Interviewer: The target is a bacterial cupin type-2 domain-containing protein.

Target sequence: MQPEHGNLLADVPAGAVQECFQPLLERPGLRIERIVSNGQASPEGFWYDSAEAEWVLLVSGSAAIEIEGQSGQHPMKPGDWLHLPAHCRHRVAWTDASQPSVWLAVHHNAG

Starting minibinder sequence: QLKNNLKIEVYREPGKPVEIRMLVTRESGSEYVQLFSVESPSNEEAVVQARLDEVIAFLARRYNAKSVEVKYIDLNQ

Co-folded model of the target and the binder:
Amino acid sequence: MQPEHGNLLADVPAGAVQECFQPLLERPGLRIERIVSNGQASPEGFWYDSAEAEWVLLVSGSAAIEIEGQSGQHPMKPGDWLHLPAHCRHRVAWTDASQPSVWLAVHHNAG
Amino acid sequence: QLKNNLKIEVYREPGKPVEIRMLVTRESGSEYVQLFSVESPSNEEAVVQARLDEVIAFLARRYNAKSVEVKYIDLNQ
């Protein structure tokens, strides 16, 4: 197995009409991916409710996450990270419509 | 962009939000599962189905679907 490298800010698809996903690492119980958002948000009523935990970092751009049971939105700026336990329902309230938002998402075993 | 095959199972149980289990198969052959819940403003079948259609369309776009297969499962029949 050879070492791999990359840059999360290289070849960022700006202005795309869909979010873009790039797998970075896959192992049993671990998935790491880059996500690029261009203004997309979760549909009304929609919640992520994963059996896996997720650690997510906003690398550039801006966004807000809504967590079920908490009042208001959780704003995110570059450098902010959020660890979402398994079955912690959440949704993307909005992502920056004027520039791409680049995320690093780590999906890992709940325990 | 890589294009995925999606297999979506929609589980419905009275008194609970709709649960969605989605198997994502990448072009590489690797697979993973995503889980979602969907709330509807009413329990009327047409309203629930309209919300589900909207979510399924969103998932197809978000996960760059080449194909989408949907199966509806009613847990209380």
């Amino acid at each position: 197995m050879q070492p791999e490298h990359g840059n999360l800010l290289a070849d960022v698809p700006a202005g795309a009409v869909q979010e873009c996903f790039q797998p970075l690492l896959e192992r049993p119980g671990l998935r790491i991916e880059r996500i690029v958002s261009n203004g997309q948000a979760s549909p009304e009523g929609f919640w992520y409710d994963s059996a896996e935990a997720e650690w997510v970092l906003l690398v550039s751009g801006s966004a807000a996450i809504e967590i079920e049971g908490q009042s208001g939105q959780h704003p995110m700026k570059p450098g902010d990270w959020l660890h979402l336990p398994a079955h912690c329902r959440h949704r993307v309230a909005w992502t920056d419509a004027s520039q791409p938002s680049v995320w690093l998402a780590v999906h890992h075993n709940a325990g | 962009q890589l294009k995925n095959n999606l297999k979506i199972e929609v589980y419905r149980e009275p008194g609970k939000p709709v649960e969605i289990r989605m198997l994502v198969t990448r072009e590489s052959g690797s697979e993973y599962v995503q889980l979602f819940s969907v709330e509807s403003p009413s329990n009327e079948e047409a309203v629930v189905q309209a919300r589900l259609d909207e979510v399924i369309a969103f998932l197809a776009r978000r996960y760059n679907a080449k194909s989408v297969e949907v199966k509806y499962i009613d847990l209380n029949q």

Designer: All structures and binding outcomes here come from computed models of the complex and their scores, not from measurements.

Interviewer: The first step gives the binder tryptophan in place of both Phe58 and Leu59. What happens?

Designer: Predicted binding is reduced, so the starting design remains the baseline. Both helix positions still rest against target Phe46. Binder Trp59 also reaches target Tyr48, while binder Phe36 loses that contact, so the larger rings may disturb the existing fit.

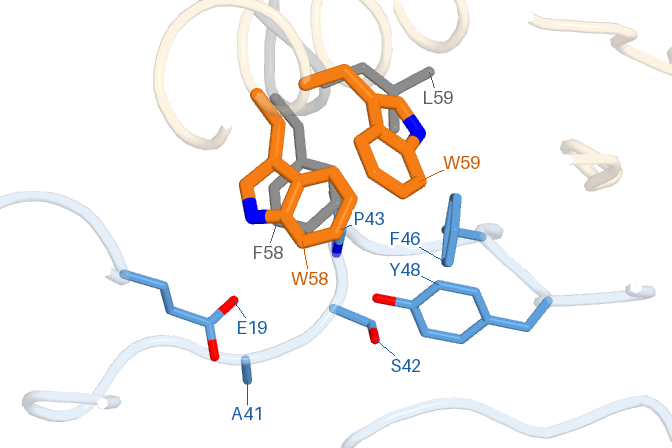
Tryptophans in place of Phe58 and Leu59 near target Pro43, Phe46 and Tyr48, with old side chains gray, new ones orange and target residues blue. Throughout, dashed lines are the polar contacts of just the one model drawn; the text goes by what most predictions agree on, which may be fewer bonds.

Interviewer: What about leucine in place of the binder's Tyr32 and proline in place of Arg61?

Designer: That is far inferior by the score. Tyr32 lies against target Arg31 in the baseline, and Arg61 against target Gln18, but the variant cannot be placed reliably. Proline may disrupt the helix, though its effect is not isolated.

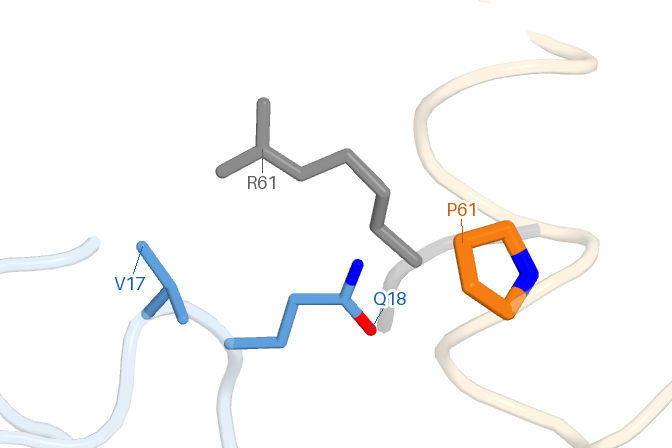
Proline in place of binder Arg61, near target Val17 and Gln18.

Interviewer: And leucine in place of both Glu39 and Arg62?

Designer: Predicted binding is about unchanged, and the baseline stays. Leu39 keeps the backbone hydrogen bond to target Gly45 and still leans on target Trp47. Leu62 keeps contact with target Phe21, trading target Tyr48 for Glu19. The two lost side-chain hydrogen bonds seem dispensable, or are offset by new contacts from binder Ser37.

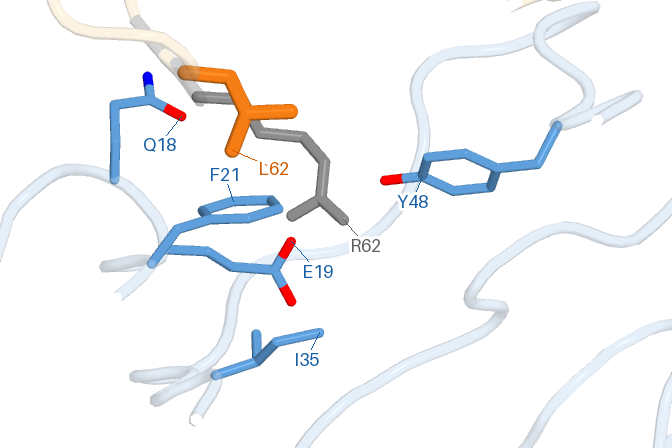
Leucine in place of binder Arg62, with target Glu19, Phe21 and Tyr48.

Interviewer: How does the helix take leucine in place of Phe58 and histidine in place of Tyr63?

Designer: The variant is predicted to bind worse. Leu58 still meets target Pro43, but both it and binder Leu59 lose target Phe46. Tyr63 only grazes the target to begin with, so uncovering Phe46 looks the likelier cause.

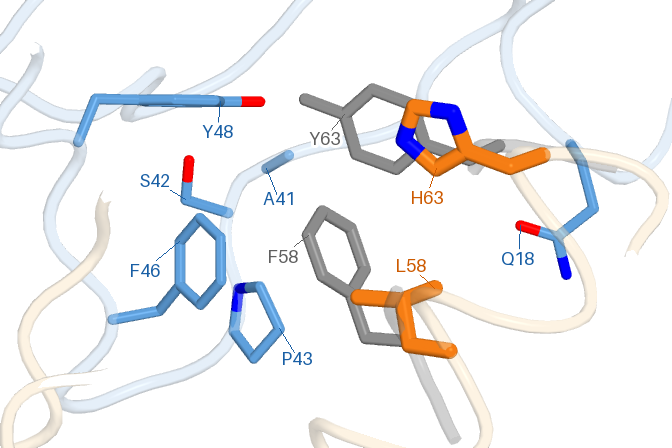
Leucine in place of Phe58 and histidine in place of Tyr63, near target Pro43, Phe46 and Tyr48.

Interviewer: Suppose the binder has tryptophan in place of Phe36 and tyrosine in place of Phe58.

Designer: Predicted binding is greatly reduced. Both rings keep their partners, Trp36 adds target Trp47, and binder Glu39 gains a salt bridge to target Arg89. The contacts do not explain the drop.

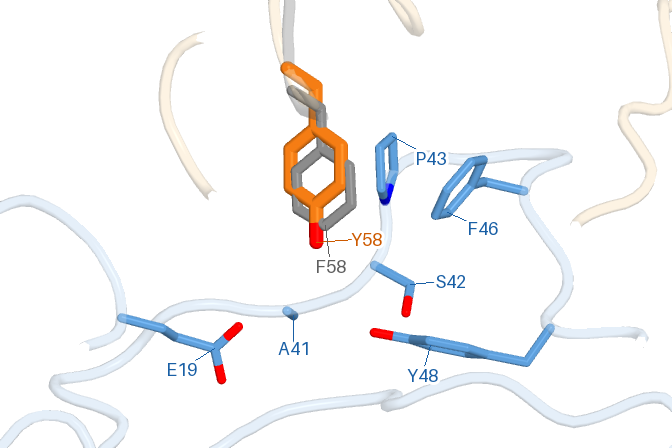
Tyrosine in place of binder Phe58, beside target Pro43, Phe46 and Tyr48.

Interviewer: This step puts tyrosine in place of Gln34 and glutamine in place of Phe36, on the binder's third strand. The result?

Designer: It is inferior by the score. Tyr34 turns a faint contact with target Arg31 into a hydrogen bond. Gln36 still lies against target Phe46 and Tyr48, but a polar amide probably suits those rings less well than phenylalanine does.

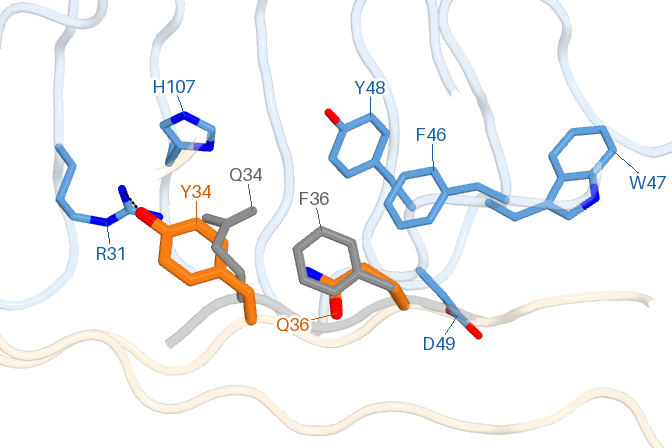
Glutamine in place of Phe36 and tyrosine in place of Gln34, with target Arg31, Phe46 and Tyr48.

Interviewer: What comes of tyrosine in place of Leu59 and tryptophan in place of Tyr63?

Designer: The design is predicted to bind far worse, and no dependable arrangement of the complex emerges. In the baseline, Leu59 sits on target Phe46 and Tyr63 skims target Tyr48. Two larger side chains a helical turn apart may crowd that area.

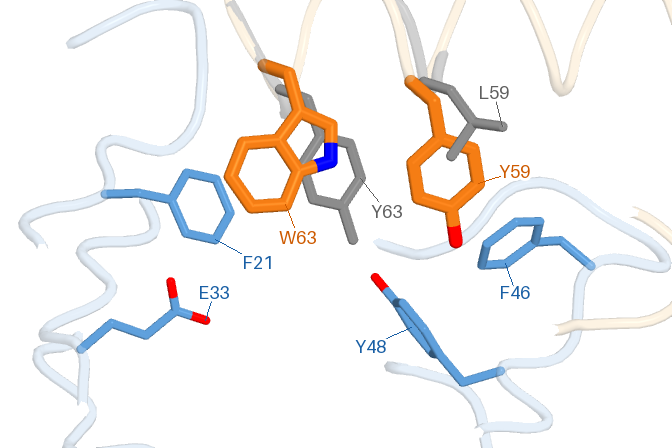
Tryptophan in place of Tyr63 and tyrosine in place of Leu59, overlaid on the baseline pose near target Phe21, Phe46 and Tyr48.

Interviewer: And leucine in place of Arg26, with phenylalanine in place of Arg51?

Designer: Predicted binding is reduced. Arg26, on the binder's second strand, forms a salt bridge with target Glu26, and Arg51, on the helix, hydrogen-bonds to the backbone of target Glu44. Their replacements hardly reach those acidic residues, which plausibly prefer positive partners. Binder Glu39 also loses its hold on target Trp47.

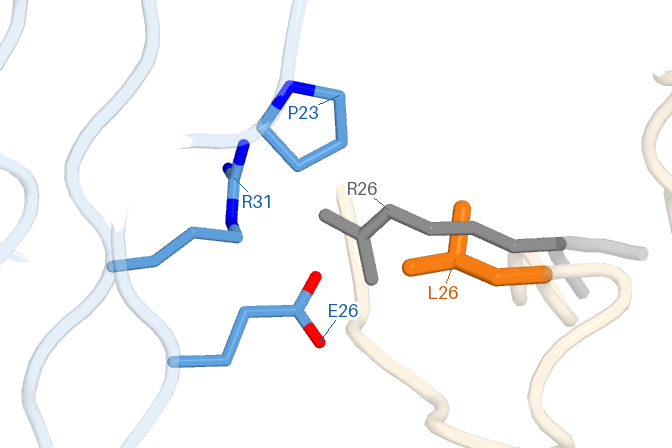
Leucine in place of binder Arg26, near target Pro23, Glu26 and Arg31.

Interviewer: Still on the starting design, what about arginine in place of Ser30 and leucine in place of Arg61?

Designer: This pair is superior by the score and becomes the baseline. Arg30 lies against target Glu26, which the short serine scarcely reaches, while Leu61 preserves the contact with target Gln18. A longer, positive side chain near the acid may help, but either mutation could be responsible.

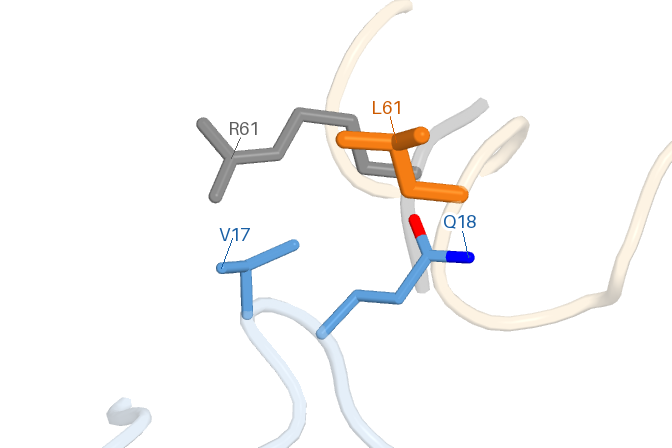
Leucine in place of binder Arg61, beside target Val17 and Gln18.

Interviewer: How does methionine in place of Gln34 fare, with arginine in place of Tyr63?

Designer: It is predicted to bind worse than the new baseline. Gln34 brushes target Arg31 and Glu52, and Tyr63 brushes target Phe21 and Tyr48. Neither replacement keeps a consistent contact, though such faint losses explain little.

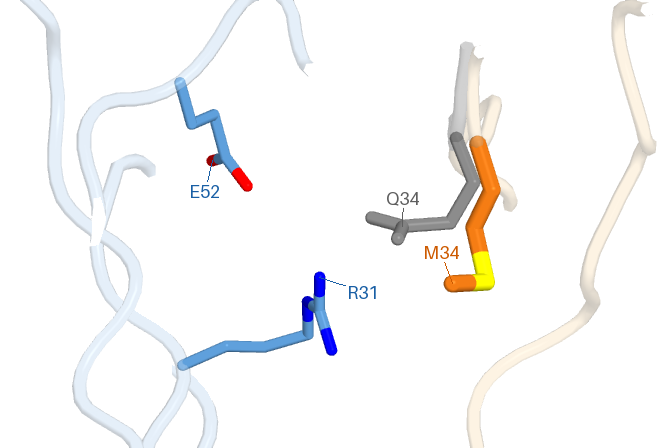
Methionine in place of binder Gln34, with target Arg31 and Glu52.

Interviewer: Take serine in place of Val38 and isoleucine in place of Glu39.

Designer: By the score, that is inferior. Position 38 is marginal to the interface either way. Ile39 keeps the backbone bond to target Gly45 but loses both the hydrogen bond and the packing with target Trp47. The earlier leucine retains that packing, so its loss may matter. Serine may also support the strand less well than valine.

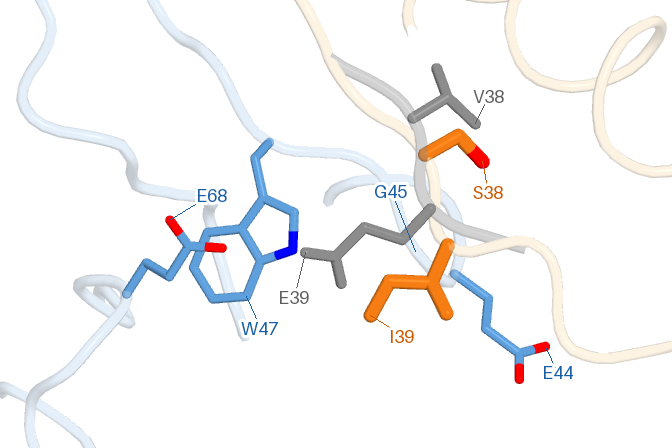
Isoleucine in place of Glu39 and serine in place of Val38, near target Gly45, Trp47 and Glu68.

Interviewer: What follows from asparagine in place of Arg30 and aspartate in place of Tyr63?

Designer: Predicted binding is essentially unchanged, so the baseline keeps Arg30. Asn30 only grazes target Glu26, and Asp63 has no lasting contact. This suggests Tyr63 adds little, and cautions against crediting Arg30 alone for the earlier gain.

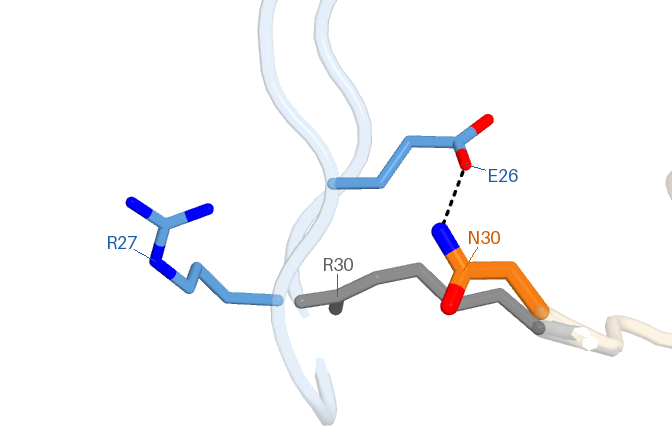
Asparagine in place of binder Arg30, beside target Glu26 and Arg27.

Interviewer: Leucine in place of Arg26 returns, now with aspartate in place of Glu39. What happens?

Designer: Predicted binding is reduced. Leu26 touches target Glu26 but cannot form the salt bridge. Asp39 gains one with target Arg89 and still hydrogen-bonds to target Trp47, yet no longer rests on its ring. Binder Arg51 also loses its hydrogen bond to target Glu44. Any of these losses could contribute.

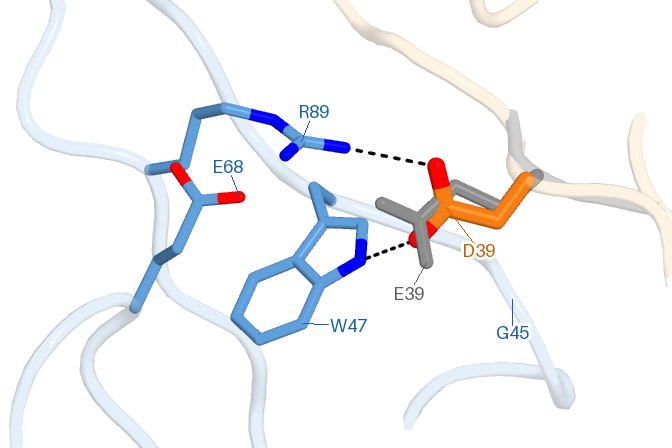
Aspartate in place of binder Glu39, with target Gly45, Trp47, Glu68 and Arg89.

Interviewer: And glutamate in place of Gln34, with lysine in place of Glu39?

Designer: Predicted binding is improved, and both mutations join the baseline. Glu34 forms a salt bridge with target Arg31, which glutamine only brushes. Glu39 sits near the like charge of target Glu68, whereas Lys39 makes a salt bridge there and keeps the backbone bond and the packing against target Trp47. Better charge matching is the likely reason, though the two contributions cannot be separated.

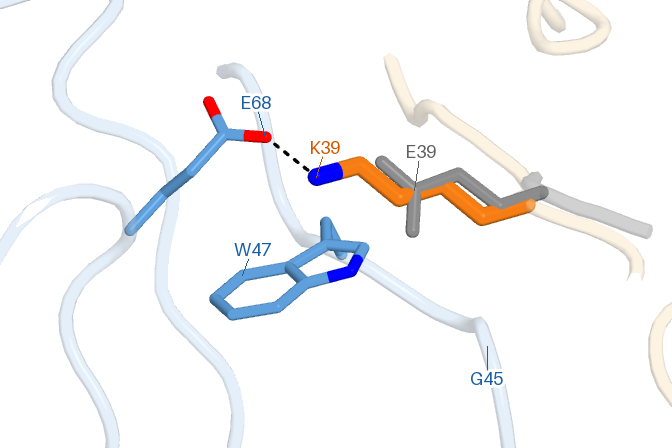
Lysine in place of binder Glu39, with target Gly45, Trp47 and Glu68.

Interviewer: What about glutamine in place of Leu61 and glutamate in place of Arg62?

Designer: The two designs are about level by the score, so the baseline stands. Gln61 adds a hydrogen bond to the backbone of target Val17. Glu62 stays on target Phe21, but gives up arginine's salt bridge to target Glu33 and approaches the negative target Glu19. Gain and loss may cancel.

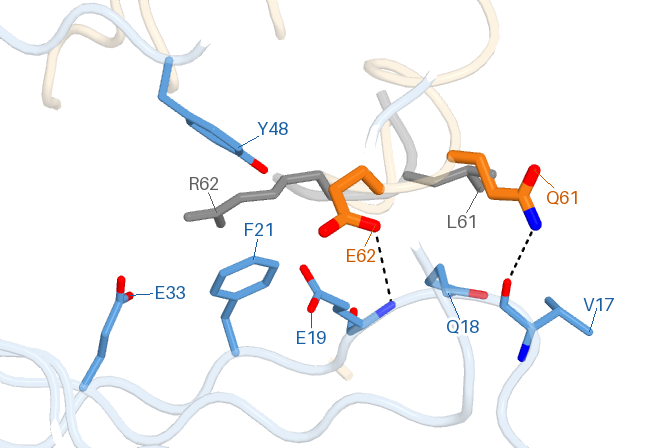
Glutamate in place of Arg62 and glutamine in place of Leu61, near target Val17, Glu19, Phe21 and Glu33.

Interviewer: This step has arginine in place of the binder's own Glu19 and valine in place of Phe58. How does it do?

Designer: It is predicted to bind much worse. Binder Glu19 has only a faint contact with target Arg89 to lose. Val58 keeps target Pro43 but misses target Phe46, as leucine does, and binder Arg51 and Arg62 lose their salt bridges. The helix probably sits less well without the ring.

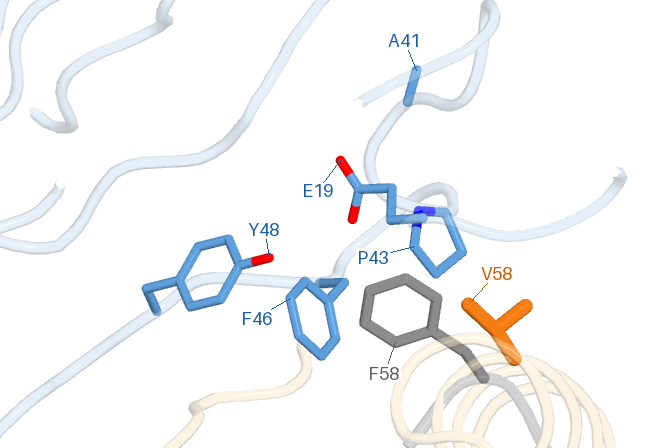
Valine in place of binder Phe58, near target Pro43, Phe46 and Tyr48.

Interviewer: And lysine in place of Tyr32, with methionine in place of Lys39?

Designer: Predicted binding is sharply reduced, and the binder shifts on the target. Lys32 leaves target Arg31, perhaps through charge repulsion. Met39 loses target Gly45, Trp47 and Glu68, and the backbone bond between binder Ser37 and target Trp47 goes too, suggesting that the strand pairing partly opens.

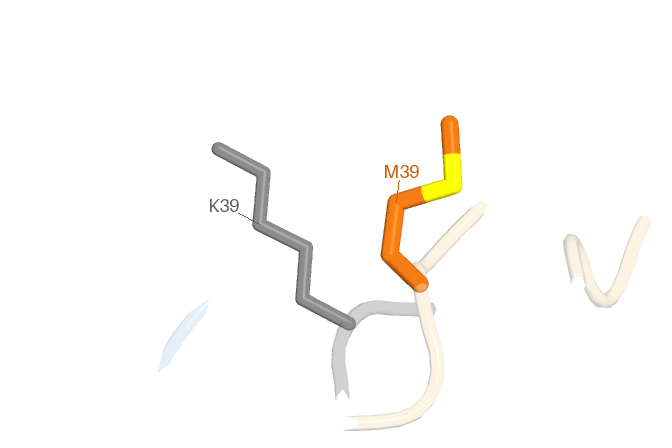
Methionine in place of Lys39, with the old binder overlaid on the new pose and no target residue near enough to draw.

Interviewer: What does isoleucine in place of Phe36 do, with serine in place of Glu54?

Designer: It leaves predicted binding roughly unchanged, and neither mutation is kept. Ile36 holds target Phe46 but loses target Tyr48, while position 54 only skims target Pro43 either way. A smaller hydrophobic side chain seems tolerable at position 36.

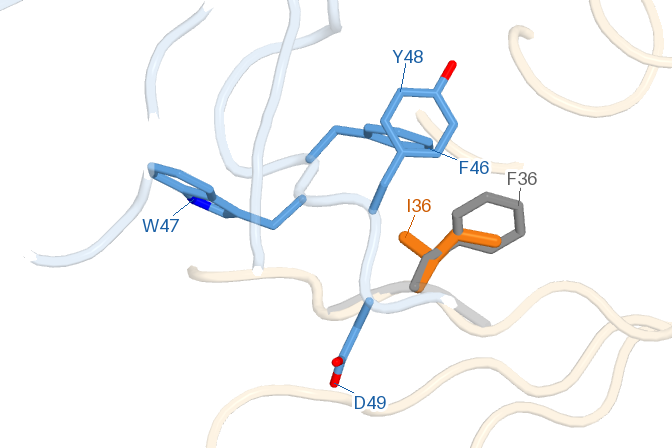
Isoleucine in place of binder Phe36, beside target Phe46, Trp47 and Tyr48.

Interviewer: Which design is best overall?

Designer: The one with arginine in place of Ser30, glutamate in place of Gln34, lysine in place of Glu39 and leucine in place of Arg61. It is predicted to bind better than the start, and its interface is modelled with confidence.

Its sequence: QLKNNLKIEVYREPGKPVEIRMLVTRESGREYVELFSVKSPSNEEAVVQARLDEVIAFLALRYNAKSVEVKYIDLNQ

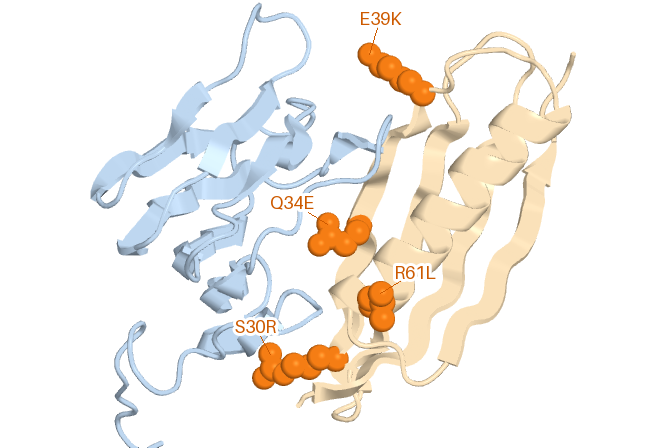
The whole final complex, with the target pale blue, the binder pale orange and side chains that differ from the start as orange spheres.

Interviewer: So what does this target want from a binder?

Designer: The predictions favor a strand whose backbone pairs with the target's, joining binder positions 35, 37 and 39 to target Asp49, Trp47 and Gly45. Beside it, binder Phe36, Val55, Phe58 and Leu59 form a hydrophobic cover for target Phe46. Phenylalanine looks best at 58, since every step replacing it is inferior by the score, while 36 also accepts isoleucine.

Around that core, they favor matched charges: binder Arg26 with target Glu26, binder Glu34 with target Arg31, binder Arg51 with target Glu44, and binder Lys39 with target Glu68, its long side chain also lying on target Trp47. Binder positions 30, 61 and 62 appear more tolerant.

Because the mutations come in pairs, each preference is an inference. With that caution, the predictions argue against bulkier rings at binder positions 36, 58 and 59, a smaller side chain at 58, a polar one at 36, removing Arg26 or Tyr32, and proline in the helix.